# Substitutions in an antibody Fv against a bacterial ATP-binding protein

The target is an ATP-binding protein from Pseudomonadota: MKETIMNTADMVIHVHPELDAQARTDLERKLMGHVGVDCAEFDHLPHPHSLMVKYDPDAVEGMELLQMVRKLDPVASMVGL

The starting Fv, numbered sequentially along each chain: VH: QVQLVQSGAEVKKPGSSVKVSCKASGGSLSKLFISWVRQAPGQGLEWMGWIDPLDGKTNYAQKFQGRVIITADESSNTAYMELNSLKSEDTAVYYCAKVYIVFDVDDRKFYPNIIGIWGQGTMVTVSS VL: DIVLTQTPLSLPVSLGDQASISCRSSQSVLDFDGDDTMHWYLQKPGQSPKLLIYKVSNRLSGVPDRFSGSGSGTDFTLKISRVEAEDLGVYFCSQTDASQLITFGAGTKLELK

Predicted complex (target, then binder):
């Protein structure tokens, strides 16, 4: 039996500024709809285009989540790469 | 992690109604669908319906159409299932569960995908 | 509605045995992305069901390697390569099809001989 410390990764994705409130909500729901995603939330001011994602890296890869965002915003990028 | 906490056990008479609550904690109710599933003693799982808490859209199993009402209240982060005209065969444990969802780009709608995290269950007993 | 037929309904085993549980759907369970939406749950006595495997073969985090899922079309299988005591309980298959209805198989009770 593998003894597991809580295995959670954080990722911040920078999304370009033309998303309206509905599109932001839809993107949060798309990410939350994937098994392994714990939290997907856009930040408030002053960083309203930063999407914070907490996920289980054993269940889903961060690049997979980024590609989901890129279906909506092809130039979305991970902050801190 | 989202957790689902359900209301306590209930004893009901035939012909009455029951309303079970399901409160989400650790996350917003509106980001995933909520499904209700019941299990009579010693029996299997029976899906009752789901709700999209964002817009209130529901889909019910044919067996429960006309008797079940599933609702969600975003302000209290709680979903509800009401079952009317109770009969003894409605005696069961009632579960709420979070349903992971997918987006269909062709019709631009969200759809249920996988039942994931389940509440602890609520025993409803219907007896005279 | 899609009907899921599980076999067997009761599966007595000794610890260490290999176990195999079948789930057959009455029609296709493909979603709009072309994924088979067949999922497997374990319910231990007195507990809520827990997701083990989603979309045929994907193990949820923390599910041991001895669990494997396979299948396509209308025929799906859950295998346990070496049954342990913690694996005992009732296994359910489940699906969500393009009509957005969710259905469950009747369950398979994995129990000691």

All structures and outcomes here come from computational prediction, and none has been measured in a laboratory.

## Heavy-chain L54W and Y100N

What happens when heavy-chain Leu54, resting against target Arg29, becomes tryptophan, and heavy-chain Tyr100, covering target Gly33, His34 and Val35, becomes asparagine?

The mutant ranks worse than the starting design, which remains the template, the best design so far. No reliable pose emerges. Asparagine may be too small to cover that patch, though either substitution could be responsible.

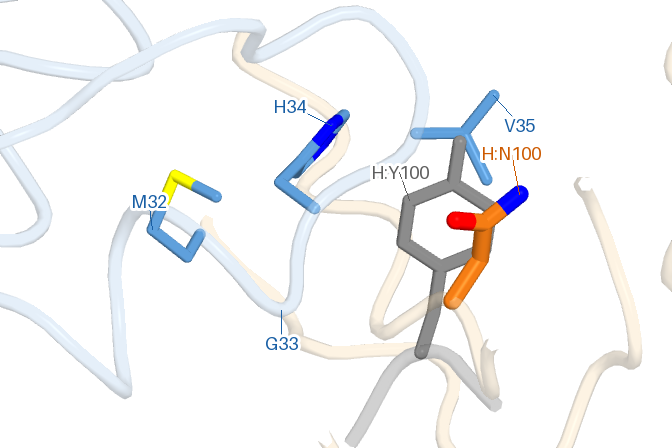
Heavy-chain Y100N is laid onto the template's pose, with the old side chain gray, the new one orange and target Met32 to Val35 blue. These views use one predicted model apiece and draw its polar contacts as dashes; the text counts only contacts that most of the models share.

## Heavy-chain F33I and light-chain S61F

Heavy-chain Phe33 grazes target Arg29, and light-chain Ser61 hydrogen-bonds to target Asp56. How do isoleucine and phenylalanine, respectively, fare in their places?

Predicted affinity falls, and the binding geometry is uncertain. Phenylalanine lacks serine's hydrogen-bonding hydroxyl, which may account for part of the loss.

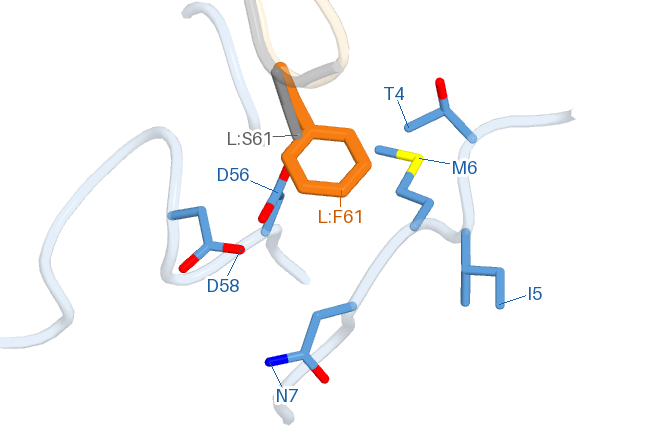
Light-chain S61F is shown with target residues including Met6, Asp56 and Asp58.

## Heavy-chain S28K and V105Y

Neither heavy-chain Ser28 nor Val105 touches the target consistently. What do longer side chains do here?

The modelled interface improves, and both substitutions enter the template. Heavy-chain Tyr105 reaches target Lys71, while heavy-chain Lys28 finds no lasting partner and heavy-chain Lys31 loses its salt bridge to target Glu41. The ring's added reach is a plausible cause, but its effect is not isolated.

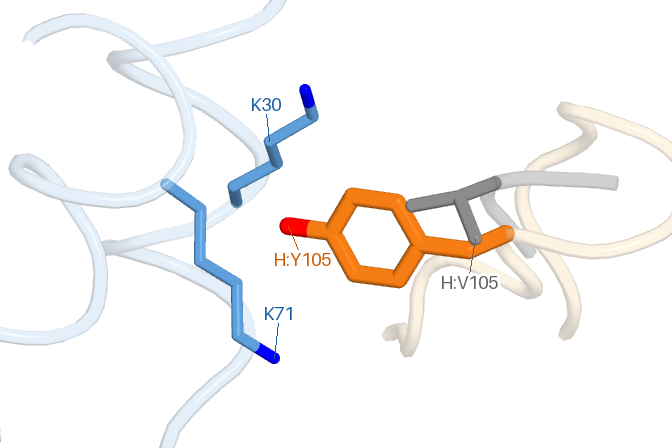
Heavy-chain V105Y appears beside target Lys30 and Lys71.

## Heavy-chain F33S and light-chain S61A

What if heavy-chain Phe33, at the edge of target Arg29, shrinks to serine while light-chain Ser61, bonded to target Asp56, becomes alanine?

This mutant is predicted to bind far more weakly and cannot be placed with confidence. Losing the hydroxyl could matter, as could removing a ring that may support the antibody's own loops.

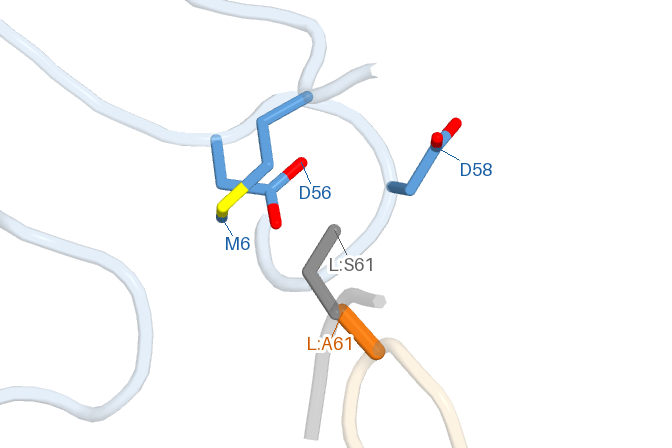
Light-chain S61A is drawn with target Met6, Asp56 and Asp58.

## Heavy-chain L54F and D107T

Heavy-chain Leu54 now lies against target Thr25 and Arg29, while heavy-chain Asp107 has no regular target partner. What follows from L54F with D107T?

Predicted affinity is lower, although the phenylalanine keeps leucine's contacts. Heavy-chain Ser30 and Ile101 let go of target Arg29, with Ile101 instead touching target Gly33 and forming a backbone hydrogen bond to it. With contacts both gained and lost, the cause is unclear.

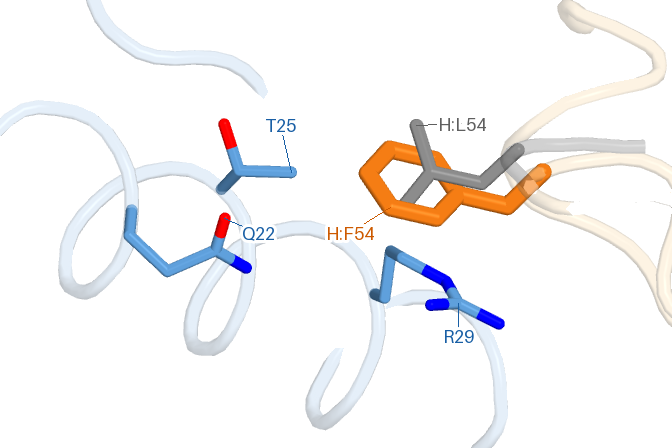
Heavy-chain L54F is shown with target Gln22, Thr25 and Arg29.

## Heavy-chain L54Y and I101T

And if that same leucine becomes tyrosine, while heavy-chain Ile101, which leans on target Arg29 from CDR-H3, becomes threonine?

The mutant ranks better and becomes the template. The tyrosine stays against target Thr25 and Arg29, and the threonine's backbone hydrogen-bonds to that of target Gly33. Some contacts lapse elsewhere, but heavy-chain Arg108 gains a salt bridge to target Asp26, and heavy-chain Phe103 and Tyr105 reach target Asp26 and Leu72, respectively. CDR-H3 may be better seated, though neither substitution alone can be credited.

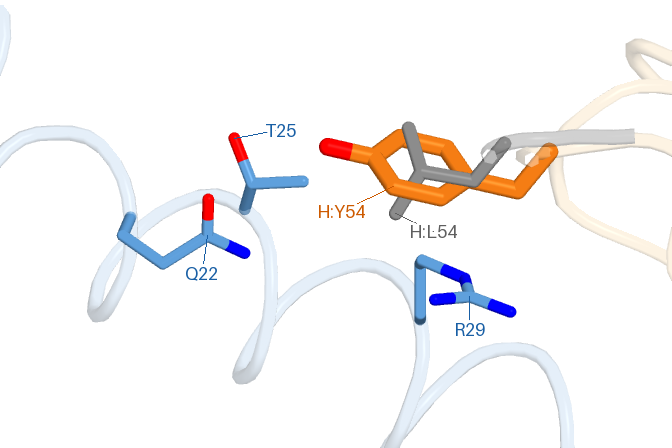
Heavy-chain L54Y is shown with target Gln22, Thr25 and Arg29.

## Heavy-chain T101E and Y105F

Heavy-chain Thr101 holds the backbone of target Gly33, and heavy-chain Tyr105 contacts target Lys30, Lys71 and Leu72, hydrogen-bonding to the first. How do T101E and Y105F compare?

The modelled interface deteriorates sharply, leaving no dependable pose. Glutamate may bring an unpaired charge close to the target's backbone, and phenylalanine cannot make tyrosine's hydrogen bond.

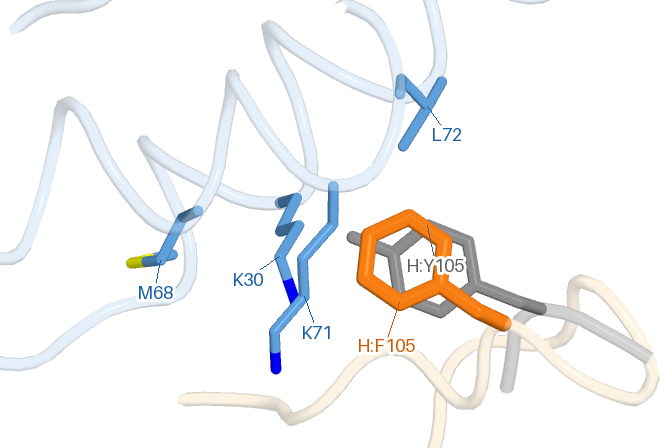
Heavy-chain Y105F appears among target Lys30, Met68, Lys71 and Leu72.

## Heavy-chain K31L and light-chain L60I

Heavy-chain Lys31 rests on target Glu28 and Met32, forms salt bridges with target Glu28 and Glu41, and bonds to the backbone of target Ala40. Light-chain Leu60 just brushes target Val35. What comes of K31L with L60I?

Predicted affinity rises, and both are carried forward. Heavy-chain Leu31 nestles against target Glu28, Arg29 and Met32, while light-chain Ile60 remains marginal. Nonpolar packing may be worth more here than salt bridges that compete with water, although the light-chain substitution could contribute.

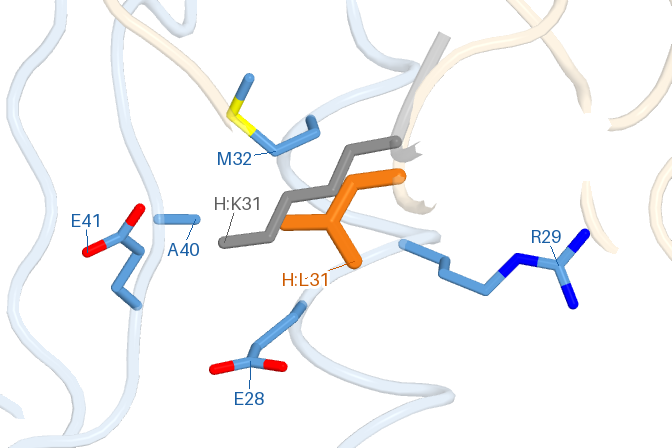
Heavy-chain K31L is drawn with target Glu28, Arg29, Met32, Ala40 and Glu41.

## Heavy-chain G26E and T101A

What is the effect of glutamate for heavy-chain Gly26, which skims target Asp38, together with alanine for heavy-chain Thr101, the partner of target Gly33?

The pair ranks worse. Alanine keeps the backbone bond, glutamate makes no stable contact, and heavy-chain Tyr105 leaves target Leu72. Threonine's side chain may help position the loop, or target Asp38 may repel the new acid.

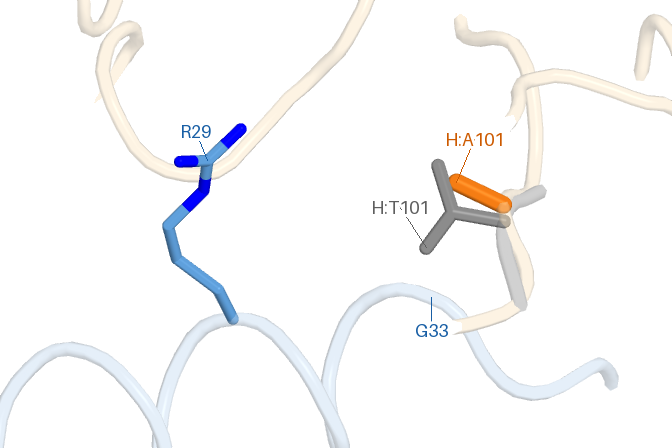
Heavy-chain T101A appears beside target Arg29 and Gly33.

## Heavy-chain T101W and light-chain Y54N

How does the Fv respond to tryptophan at heavy-chain Thr101, next to target Gly33, plus asparagine at light-chain Tyr54, a framework residue touching target Val35?

Predicted affinity is much lower, and no trustworthy pose results. Tryptophan could crowd the closely approaching backbones, while asparagine would offer the valine little nonpolar surface.

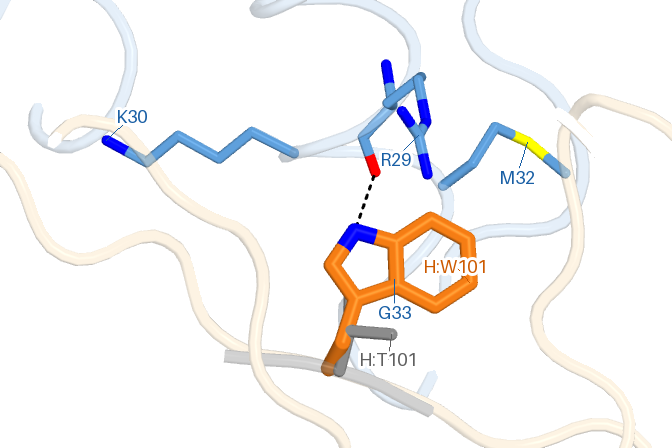
Heavy-chain T101W is shown with target Arg29, Lys30, Met32 and Gly33.

## Heavy-chain Y54H

Heavy-chain Tyr54 hydrogen-bonds to target Gln22 and lies against target Thr25 and Arg29. What does histidine do in its place?

The ranking is about the same, so the template keeps tyrosine. Histidine retains only the arginine contact, and light-chain Pro64 and Phe67 part from target Met1. The lost contacts therefore seem to count for little.

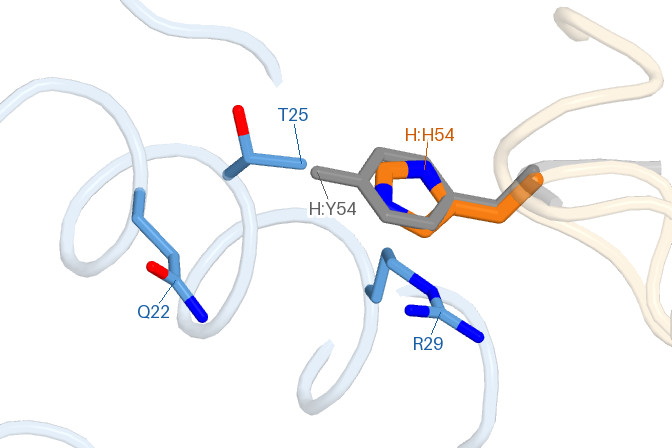
Heavy-chain Y54H is drawn with target Gln22, Thr25 and Arg29.

## Heavy-chain F33L and F103L

What if leucine replaces both heavy-chain Phe33, lightly touching target Arg29, and heavy-chain Phe103, lying along target Lys30?

The mutant is predicted to bind more weakly. Neither leucine holds a target contact, and heavy-chain Tyr105 stops packing against target Lys30. Either missing ring might explain the decline, through lost reach or lost loop support.

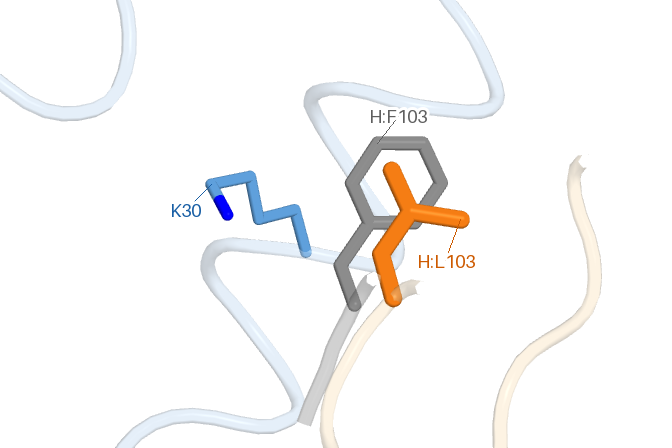
Heavy-chain F103L appears with target Lys30.

## Heavy-chain G26K and F103Q

How about lysine for heavy-chain Gly26, on the fringe of target Asp38, and glutamine for heavy-chain Phe103, against target Lys30?

Predicted affinity is essentially unchanged, and the template stands. The new lysine has no steady partner, glutamine only grazes target Asp26 and Lys30, and heavy-chain Tyr105 loses its packing. The contacts do not explain this tolerance, which hints that F33L was the costlier substitution in the previous mutant.

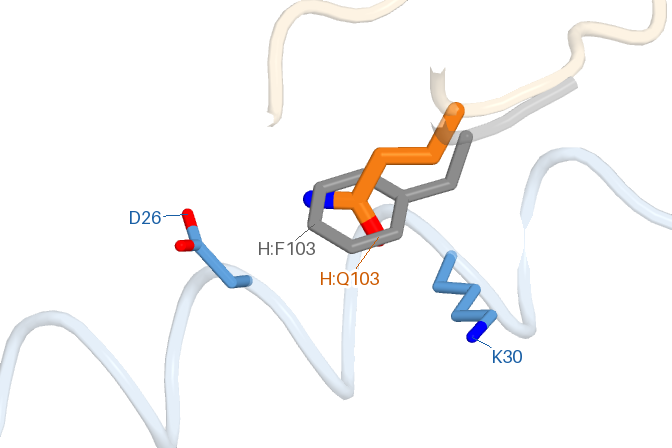
Heavy-chain F103Q is shown with target Asp26 and Lys30.

## Heavy-chain Y100V

Heavy-chain Tyr100 spans target Gly33, His34 and Val35. What happens when valine replaces it and nothing else changes?

Predicted affinity falls steeply, and the complex can no longer be modelled reliably. Here the loss belongs to a single position. A broad ring probably covers this stretch in a way that short side chains such as valine or asparagine cannot.

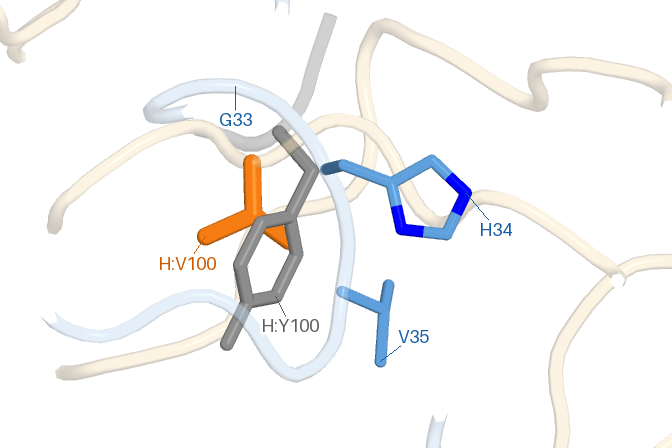
Heavy-chain Y100V is laid onto the template's pose beside target Gly33, His34 and Val35.

## Heavy-chain Y100N and F110D

What if that tyrosine becomes asparagine while heavy-chain Phe110, set against target Asp26, Arg29 and Lys30, becomes aspartate?

The mutant ranks far worse, with no convincing pose. Losing the tyrosine may be enough, though aspartate also removes a ring and could repel target Asp26.

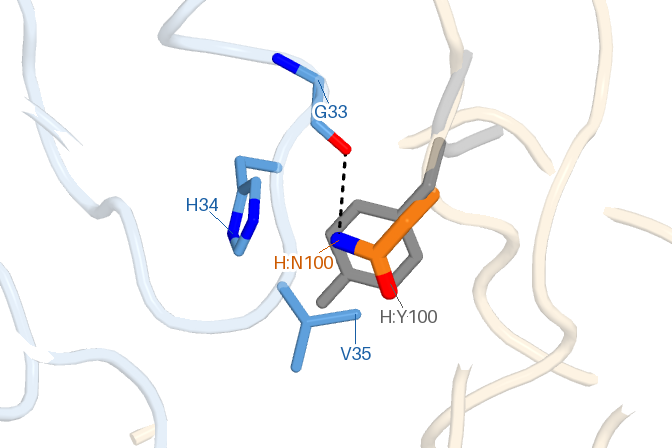
Heavy-chain Y100N is drawn with target Gly33, His34 and Val35.

## Light-chain L101R

Light-chain Leu101, in CDR-L3, makes no sustained contact with the target. How does arginine fare there?

The mutant is predicted to bind more tightly and becomes the template. Arginine also stays clear of the target, while heavy-chain Phe103 regains target Asp26 and heavy-chain Tyr105 loses its packing against target Lys30. The effect is presumably indirect, as the contacts offer no clear explanation.

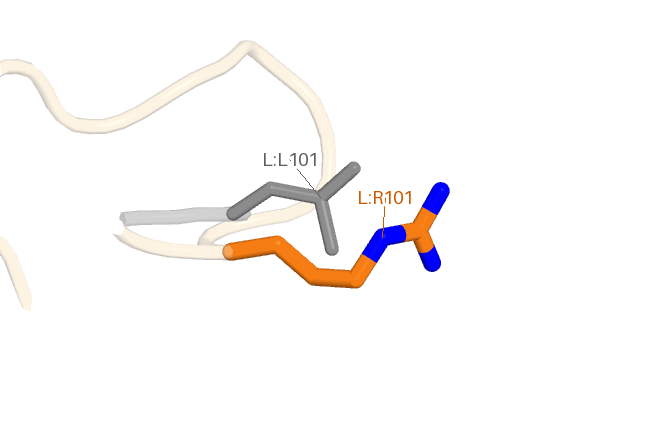
Light-chain L101R is shown with no target residue near enough to draw.

## Heavy-chain L32I and D107I

Heavy-chain Leu32 scarcely reaches target Met32, and heavy-chain Asp107 still lacks a stable target contact. What does isoleucine at both positions bring?

Predicted affinity is higher, and both substitutions are kept. Heavy-chain Ile32 settles against target Met32, while heavy-chain Ile107 stays unengaged. Heavy-chain Gln1 gains a hydrogen bond to target Asp38, and heavy-chain Tyr105 again packs against target Lys30. Isoleucine's branching may fit the methionine better, but D107I could also help.

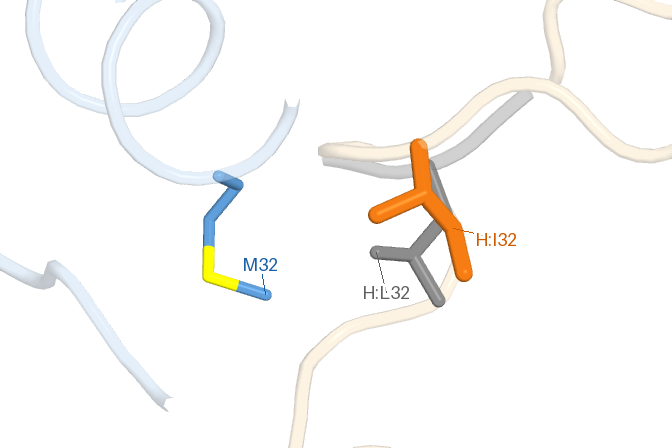
Heavy-chain L32I appears beside target Met32.

## What does this target want from a binder?

The last template is the best design overall and ranks far better than the start. It carries heavy-chain S28K, K31L, L32I, L54Y, I101T, V105Y and D107I, with light-chain L60I and L101R.

Its sequence is: VH: QVQLVQSGAEVKKPGSSVKVSCKASGGKLSLIFISWVRQAPGQGLEWMGWIDPYDGKTNYAQKFQGRVIITADESSNTAYMELNSLKSEDTAVYYCAKVYTVFDYDIRKFYPNIIGIWGQGTMVTVSS VL: DIVLTQTPLSLPVSLGDQASISCRSSQSVLDFDGDDTMHWYLQKPGQSPKLLIYKVSNRISGVPDRFSGSGSGTDFTLKISRVEAEDLGVYFCSQTDASQRITFGAGTKLELK

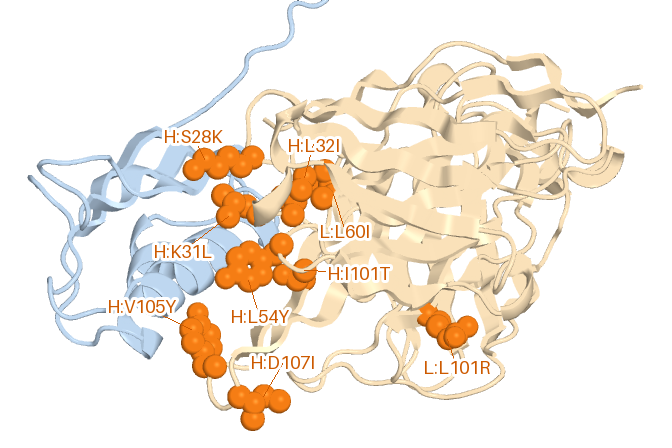
The final complex has the target in pale blue, the binder in pale orange and the side chains that differ from the start as orange spheres.

The predictions most clearly favor tyrosine at heavy-chain position 100, covering target Gly33 to Val35, where a helix ends. Beside it, they favor a compact heavy-chain Thr101, whose backbone bonds to target Gly33. Light-chain Tyr54 and Ser61 extend the interface to target Val35 and Asp56.

Along the helix, the favored designs put aliphatic heavy-chain Leu31 and Ile32 against target Met32. They surround target Arg29 with a salt bridge from heavy-chain Asp52, the ring of heavy-chain Phe110, and a polar ring, tyrosine or histidine, at heavy-chain position 54. Heavy-chain Arg108 pairs with target Asp26, and heavy-chain Tyr105 reaches target Lys71 and Leu72 on another helix.

The predictions argue against shrinking heavy-chain Tyr100. On the weaker evidence of paired substitutions, they also disfavor acidic or bulky residues at heavy-chain position 101, replacing heavy-chain Phe33 or light-chain Tyr54, and removing the hydroxyl of heavy-chain Tyr105 or light-chain Ser61.